A helical minibinder against sarcosine oxidase subunit gamma

A protein surface that mixes hydrocarbon, hydroxyl groups and charges poses an awkward chemical problem. A binder gains by covering the nonpolar parts, but each polar group it removes from water needs a new partner. The gamma subunit of sarcosine oxidase from Hyphomicrobiales presents such a surface, made of beta strands bordered by loops and helices. Here it is the target for a ranked series of variants of a 74-residue minibinder. Every structure and binding outcome described is a computational prediction, not a measurement.

Target sequence: MLDVSSKWRPEPDWALARLSGPGIAICLVTGLTQRLVSGDVDRFLARYDLGRDVGALGLALGERYAVRVARDRLLVVGISPAELADGWHDEGWAVTTVSAALRVVEARGEGIRDLLARGTALDPDNPGPCAAMSFAGMMATIYRHAEAGTLRIHVDRGLASYLWEWLECQPLLGGIGEPAPR

Starting binder sequence: SKRKRTKKEKDYLLEQAMFFLRILVIYDEAVAKKENGEMSDEEYDADIGYLGYGEEEIKEIRDEYNLLMSQINS

Here is the predicted structure of the unmutated complex.
Amino acid sequence: MLDVSSKWRPEPDWALARLSGPGIAICLVTGLTQRLVSGDVDRFLARYDLGRDVGALGLALGERYAVRVARDRLLVVGISPAELADGWHDEGWAVTTVSAALRVVEARGEGIRDLLARGTALDPDNPGPCAAMSFAGMMATIYRHAEAGTLRIHVDRGLASYLWEWLECQPLLGGIGEPAPR
Amino acid sequence: SKRKRTKKEKDYLLEQAMFFLRILVIYDEAVAKKENGEMSDEEYDADIGYLGYGEEEIKEIRDEYNLLMSQINS
């Protein structure tokens, strides 16, 4: 019989949420303006001078960038609603603010290679053009930010506690490798 | 001149609106169950707290959903 008293762990205090171990540190990233852009995304990239979008484990630089999450969809970080209104644009794309629907986790250090090996079957030396991928049994958007040793992981807000529990259970972070049951 | 939005263009908006609607339905059902006595305060806190959607986040999501639906219907 499962111990049901442990199924209802309180949500982490996300302002203080941190995990650390040998060669790895994990924290929450807050305050990002996150928008989904669907449609003629190649034209969008040119219009907003965003360069190439970032694929799986690709390197994003700066505070304003685009990550490819589907053939015709980008997760765009750093462009505010004052500059780019939500809704349909006759130039060929829909824009939706998703900041309240996502949480962002950042993992830093040499240990990210082991973390990736445990959470995904993706070959880190041959990643694809789409950063939306299965990680730890859930859909996530995963890329590198600022430097190769830093991962950013965006997940649905409703899955963030599951992701955090999975991370806590990893041997690299002092766990036993068994996440708590849902 | 005004041009009618294509089905594909409306589908982009609708896909995102439906994503938000799924969240809102879960939240609104939990609130209704708590208010009706079908869910205890402890059960409500566990379900909503574990999902991480507070009142402020739900307001932002609902505002975005309503905007998208207004453009779909315009």

In the starting model, the binder's first helix lies across the target's strands, with Gln16 and Phe20 against target Thr96, while binder Arg5 and Glu9 reach target Trp88. The second helix meets target Trp8, Ser161 and Tyr162. The third runs from target Arg157 and Ala100 to the loop carrying Asp86. Each variant is made from the running best and compared with it, beginning with this design.

Glu64Tyr, in the binder's third helix, is expected to hurt binding severely. The glutamate lies against target Asp86, Thr96 and Thr97 and forms a hydrogen bond with the Thr97 backbone. Tyrosine removes a close approach of like charges with Asp86, yet the variant cannot be placed reliably on the target. Losing the hydrogen bond, or accommodating a ring, may cost more than the relief is worth.

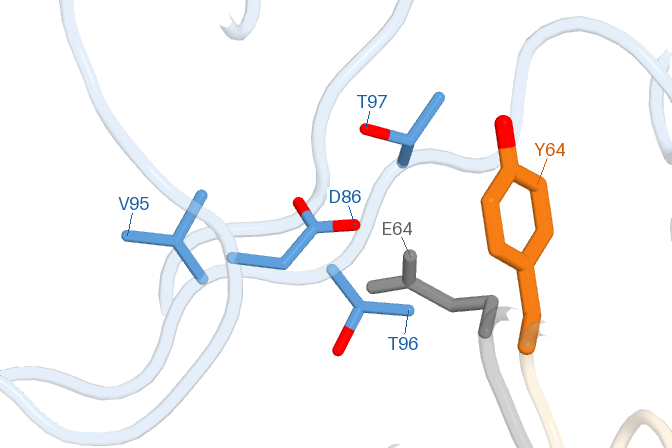
Binder Glu64Tyr is shown with the old side chain in gray, the new one in orange, and target Asp86, Val95, Thr96 and Thr97 in blue. Each close-up shows one of several predicted models, with close polar atoms joined by dashes; the text counts only contacts that most of the models share.

Leu13Val, in the first helix, is also expected to hurt greatly. Leucine only grazes target Trp88 and Ala94, but with valine the prediction settles on no clear binding mode. Such light contacts hardly explain the loss, although valine's shorter reach and lower helix propensity could contribute.

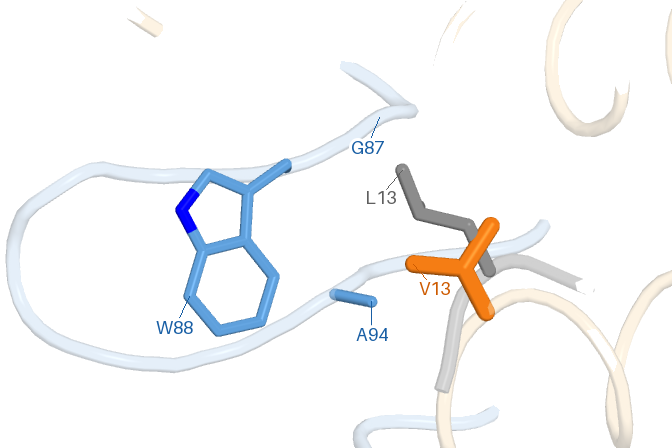
Binder Leu13Val is shown beside target Gly87, Trp88 and Ala94.

Glu9Asp shortens a first-helix side chain by one methylene group and is expected to hurt badly. Glutamate rests against target Trp88, whereas the aspartate variant yields no dependable complex. Since the charge is unchanged, reach toward the indole ring or helix stability is the likelier issue.

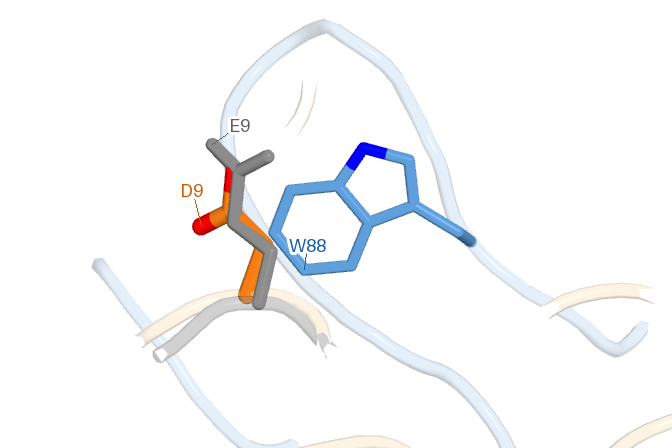
Binder Glu9Asp appears next to target Trp88.

The charge reversal Glu57Arg, in the third helix, is expected to hurt sharply. Glu57 touches target Ala100 and forms a salt bridge with target Arg157. The variant's position on the target is uncertain, plausibly because an attractive pair gives way to neighboring positive charges.

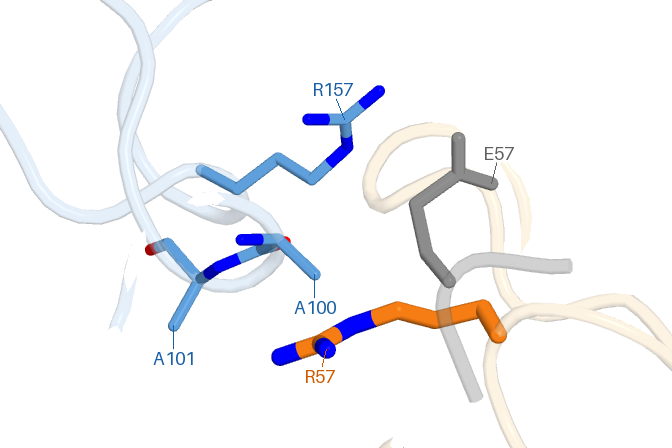
Glu57Arg is laid onto the earlier design's pose, with target Ala100, Ala101 and Arg157.

With Ala46Leu, in the second helix, expected binding is about the same. Alanine contacts target Trp8, and leucine contacts target Val4 instead. This looks like an even trade of nonpolar contacts, and the running best keeps alanine.

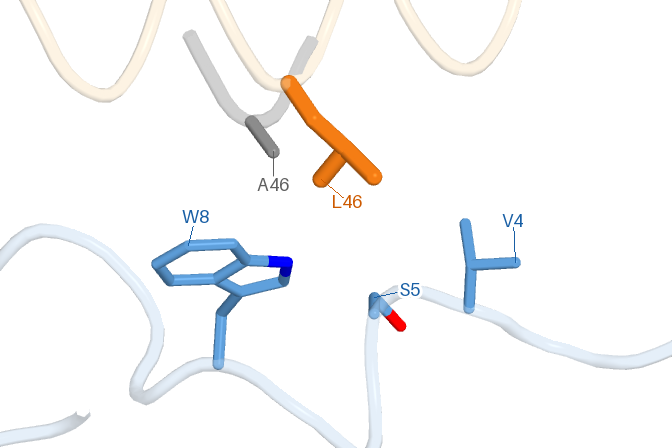
Binder Ala46Leu is drawn with target Val4, Ser5 and Trp8.

Glu64Lys is expected to hurt a great deal. A positive charge might seem a natural partner for target Asp86, but no convincing complex emerges. Lysine, like tyrosine, lacks the carboxylate that can accept a hydrogen bond from the backbone of target Thr97. Together, the two variants suggest that this local fit outweighs the nearby like charge.

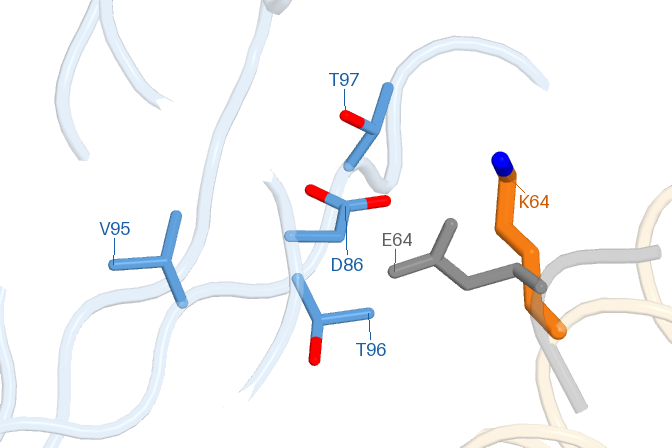
Binder Glu64Lys is shown near target Asp86, Val95, Thr96 and Thr97.

In the first helix, Tyr12Glu is expected to hurt severely. The tyrosine covers target Ser38 and Gly39 and makes a hydrogen bond to target Asp72. With glutamate, the bound arrangement is left in doubt. A reasonable reading is that the mutation both removes a packing surface and confronts Asp72 with another acid.

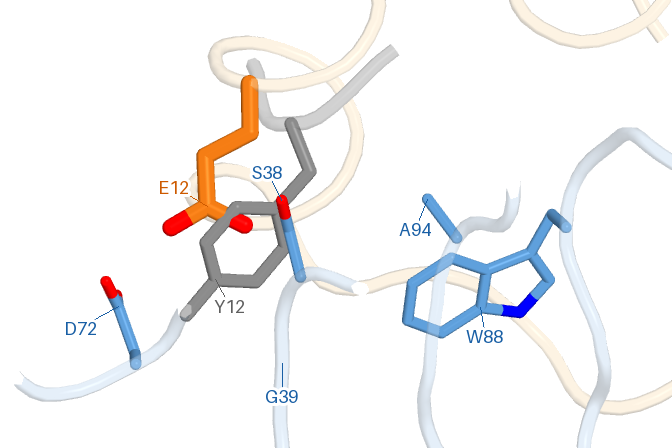
Tyr12Glu is laid onto the earlier design's pose, with target Ser38, Gly39, Asp72 and Trp88.

Tyr12Thr is expected to hurt as well, though less drastically. Threonine touches target Trp88 but gives up the contacts with Ser38, Gly39 and Asp72, and a new contact between binder Tyr50 and target Trp8 does not compensate. A small neutral residue presumably avoids glutamate's repulsion, yet cannot carry its hydroxyl as far as tyrosine does.

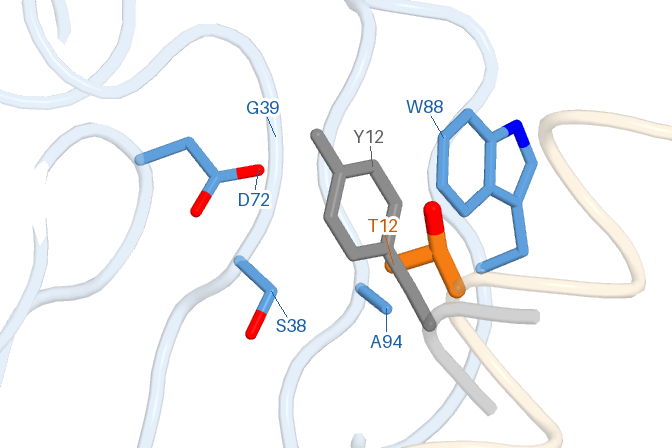
Binder Tyr12Thr appears with target Ser38, Gly39, Asp72 and Trp88.

Leu13Phe enlarges the side chain and is expected to hurt greatly. In place of leucine's light touch on target Trp88 and Ala94, there is no trustworthy interface to inspect. With a smaller and a larger nonpolar residue both disfavored, shape seems to matter beyond hydrophobicity.

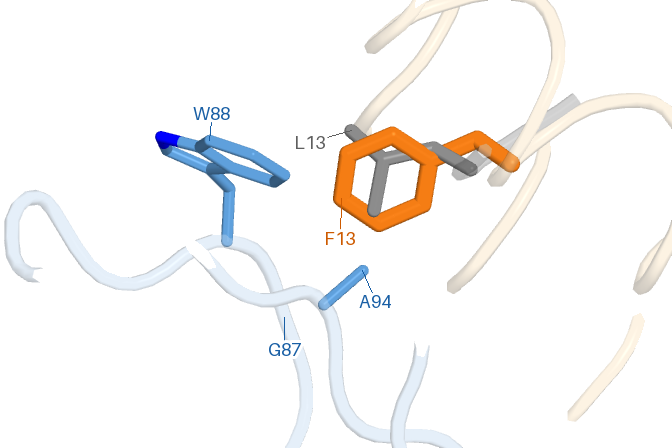
Binder Leu13Phe is drawn beside target Gly87, Trp88 and Ala94.

Leu68Ile, late in the third helix, is expected to hurt. Isoleucine sits more firmly on target Thr96 than leucine does, binder Tyr12 reaches target Trp88, and binder Gln16 gains hydrogen bonds to target Ser38 and the Ala94 backbone. Meanwhile, binder Phe19 and Glu64 lose their packing against target Asp156 and Asp86, respectively. These mixed changes do not clearly explain the result, and the starting design remains the running best.

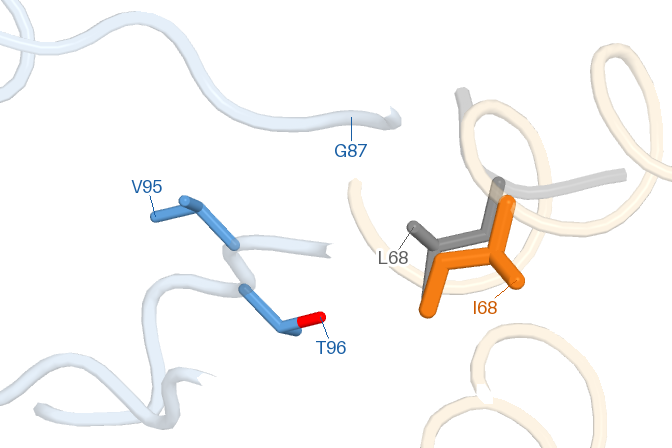
Binder Leu68Ile is shown with target Gly87, Val95 and Thr96.

Phe20Leu, in the first helix, is expected to help and becomes the running best. Phenylalanine presses on target Thr96 and Val98, whereas leucine only brushes these residues and Ala101. Nearby, binder Gln16 gains hydrogen bonds to the side chain and backbone of target Ser38, and binder Tyr12 meets target Trp88. The smaller residue may let the helix settle better against the strands, although similar gains did not rescue Leu68Ile.

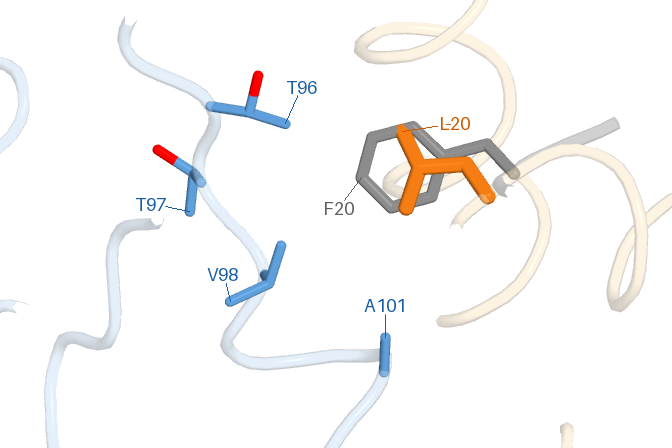
Binder Phe20Leu appears with target Thr96, Thr97, Val98 and Ala101.

Arg5Leu, in the loop before the first helix, is expected to help, and it joins Leu20 in the running best. Both side chains lie against target Trp88, but leucine may cover the indole with less flexibility to lose and no charge to keep solvated. The model also gains a contact between binder Leu13 and target Gly87, and recovers the hydrogen bond from binder Glu64 to the target Thr97 backbone seen at the start.

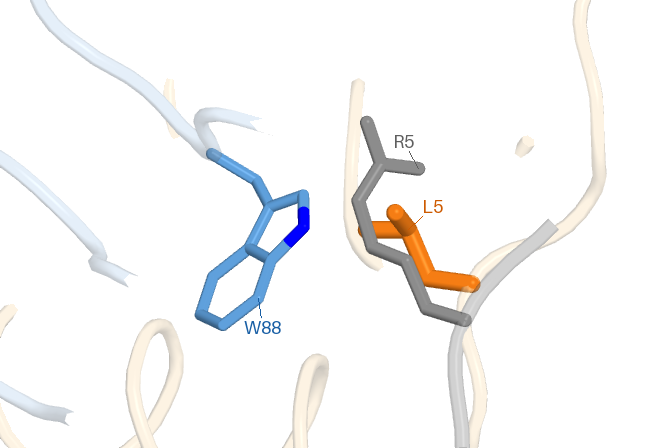
Binder Arg5Leu is drawn next to target Trp88.

On this background, Leu13Gln is expected to hurt badly. Leucine now nestles against target Gly87, Trp88 and Ala94, while the glutamine variant has no well-defined docking. A polar amide probably suits that niche poorly. Taken with valine and phenylalanine, the result suggests a need for both leucine's shape and its nonpolar character.

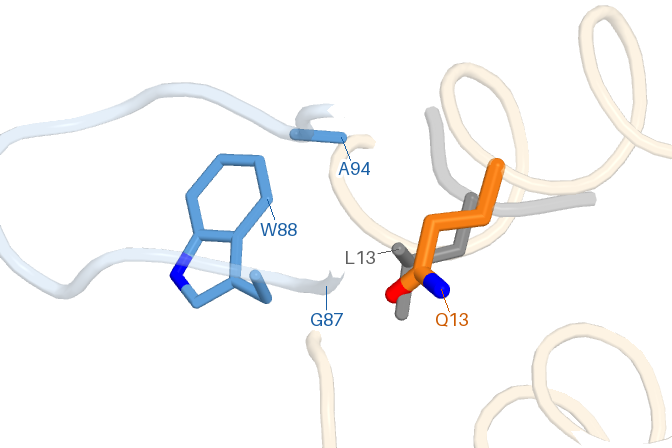
Binder Leu13Gln is shown among target Gly87, Trp88 and Ala94.

One helical turn along, Gln16Arg is expected to hurt severely. Glutamine contacts target Leu36 and Thr96, with hydrogen bonds to Thr96 and to both the backbone and side chain of Ser38. No reliable complex is predicted with arginine. An amide can both donate and accept hydrogen bonds, so the longer, charged arginine, whose side chain only donates, is probably a poor substitute.

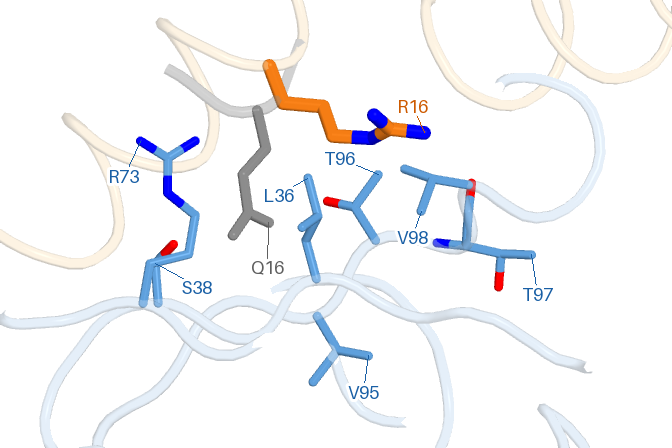
Gln16Arg is laid onto the earlier design's pose, with target Leu36, Ser38, Arg73 and Thr96.

Asp47Tyr, in the second helix, is expected to help and is carried forward. Although the aspartate touches target Trp8 in the starting model, it has no consistent partner in the design carrying Leu5 and Leu20. Tyrosine lies against Trp8, and binder Tyr50 joins it there, while binder Tyr53 loses a hydrogen bond to the backbone of target Gly158. Aromatic packing around the indole plausibly outweighs that loss.

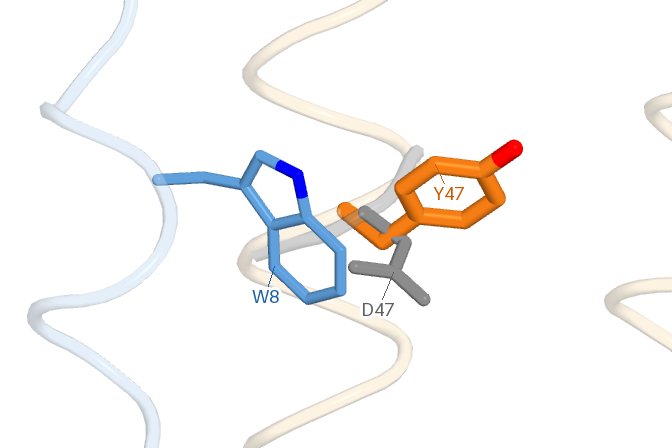
Binder Asp47Tyr appears beside target Trp8.

Leu20Ile is expected neither to help nor to hurt appreciably, so leucine stays. Leucine now rests on target Thr96, whereas isoleucine only skims Thr96, Val98 and Ala101. Binder Phe19 shifts from target Ala101 to Leu102, binder Gln16 and Ile23 gain packing against target Ser38 and Asp156, respectively, and binder Tyr53 leaves target Arg157. These adjustments appear to cancel.

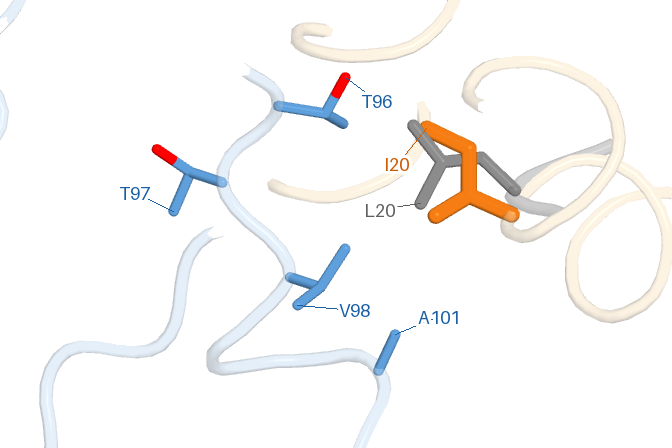
Binder Leu20Ile is drawn with target Thr96, Thr97, Val98 and Ala101.

Glu9Gln leaves expected binding essentially unchanged and is not adopted. Glutamine lies against target Trp88 just as glutamate does. The contrast with aspartate, albeit on an earlier background, suggests that side-chain length matters more here than charge.

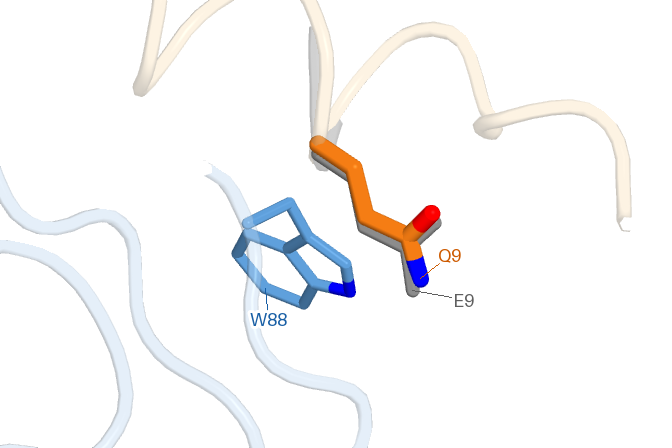
Binder Glu9Gln is shown next to target Trp88.

The best design overall is Arg5Leu/Phe20Leu/Asp47Tyr. Together these mutations are expected to help greatly relative to the start, and the interface is predicted with confidence.

Final binder sequence: SKRKLTKKEKDYLLEQAMFLLRILVIYDEAVAKKENGEMSDEEYDAYIGYLGYGEEEIKEIRDEYNLLMSQINS

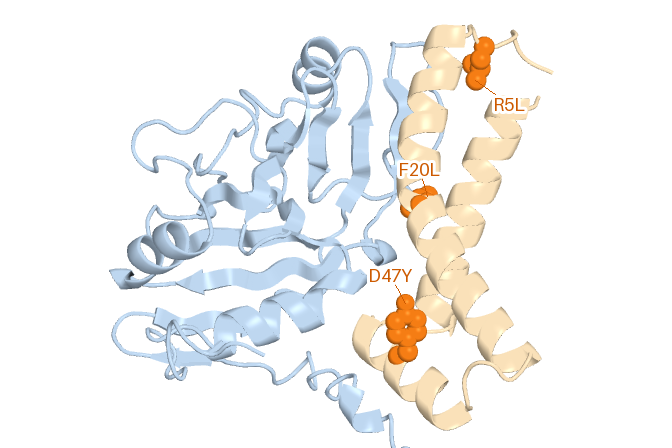
The final complex shows the target in pale blue and the binder in pale orange, with side chains that differ from the start as orange spheres.

Over the target's strands, the predictions favor closely matched polar groups. Binder position 16 suits a glutamine that bonds to target Ser38 and Thr96, and position 12 a tyrosine that covers Ser38 and Gly39 while reaching Asp72. Beside them, binder position 20 does better with leucine than with phenylalanine, and isoleucine serves about as well. On the third helix, glutamate is favored at position 57, facing target Arg157, and at position 64, facing the Thr97 backbone despite the nearby Asp86.

Around the target's tryptophans, the predictions favor nonpolar cover of a suitable shape. Trp88 is best served by leucines at binder positions 5 and 13 and a side chain of glutamate or glutamine length at position 9, while Trp8 suits a tyrosine at binder position 47. Position 46 tolerates alanine or leucine. The models argue against positive charge at binder positions 16, 57 and 64, tyrosine at 64, an acidic or short residue at 12, aspartate at 9 and isoleucine at 68. They also discourage replacing Leu13, however slight its contacts look in the starting complex.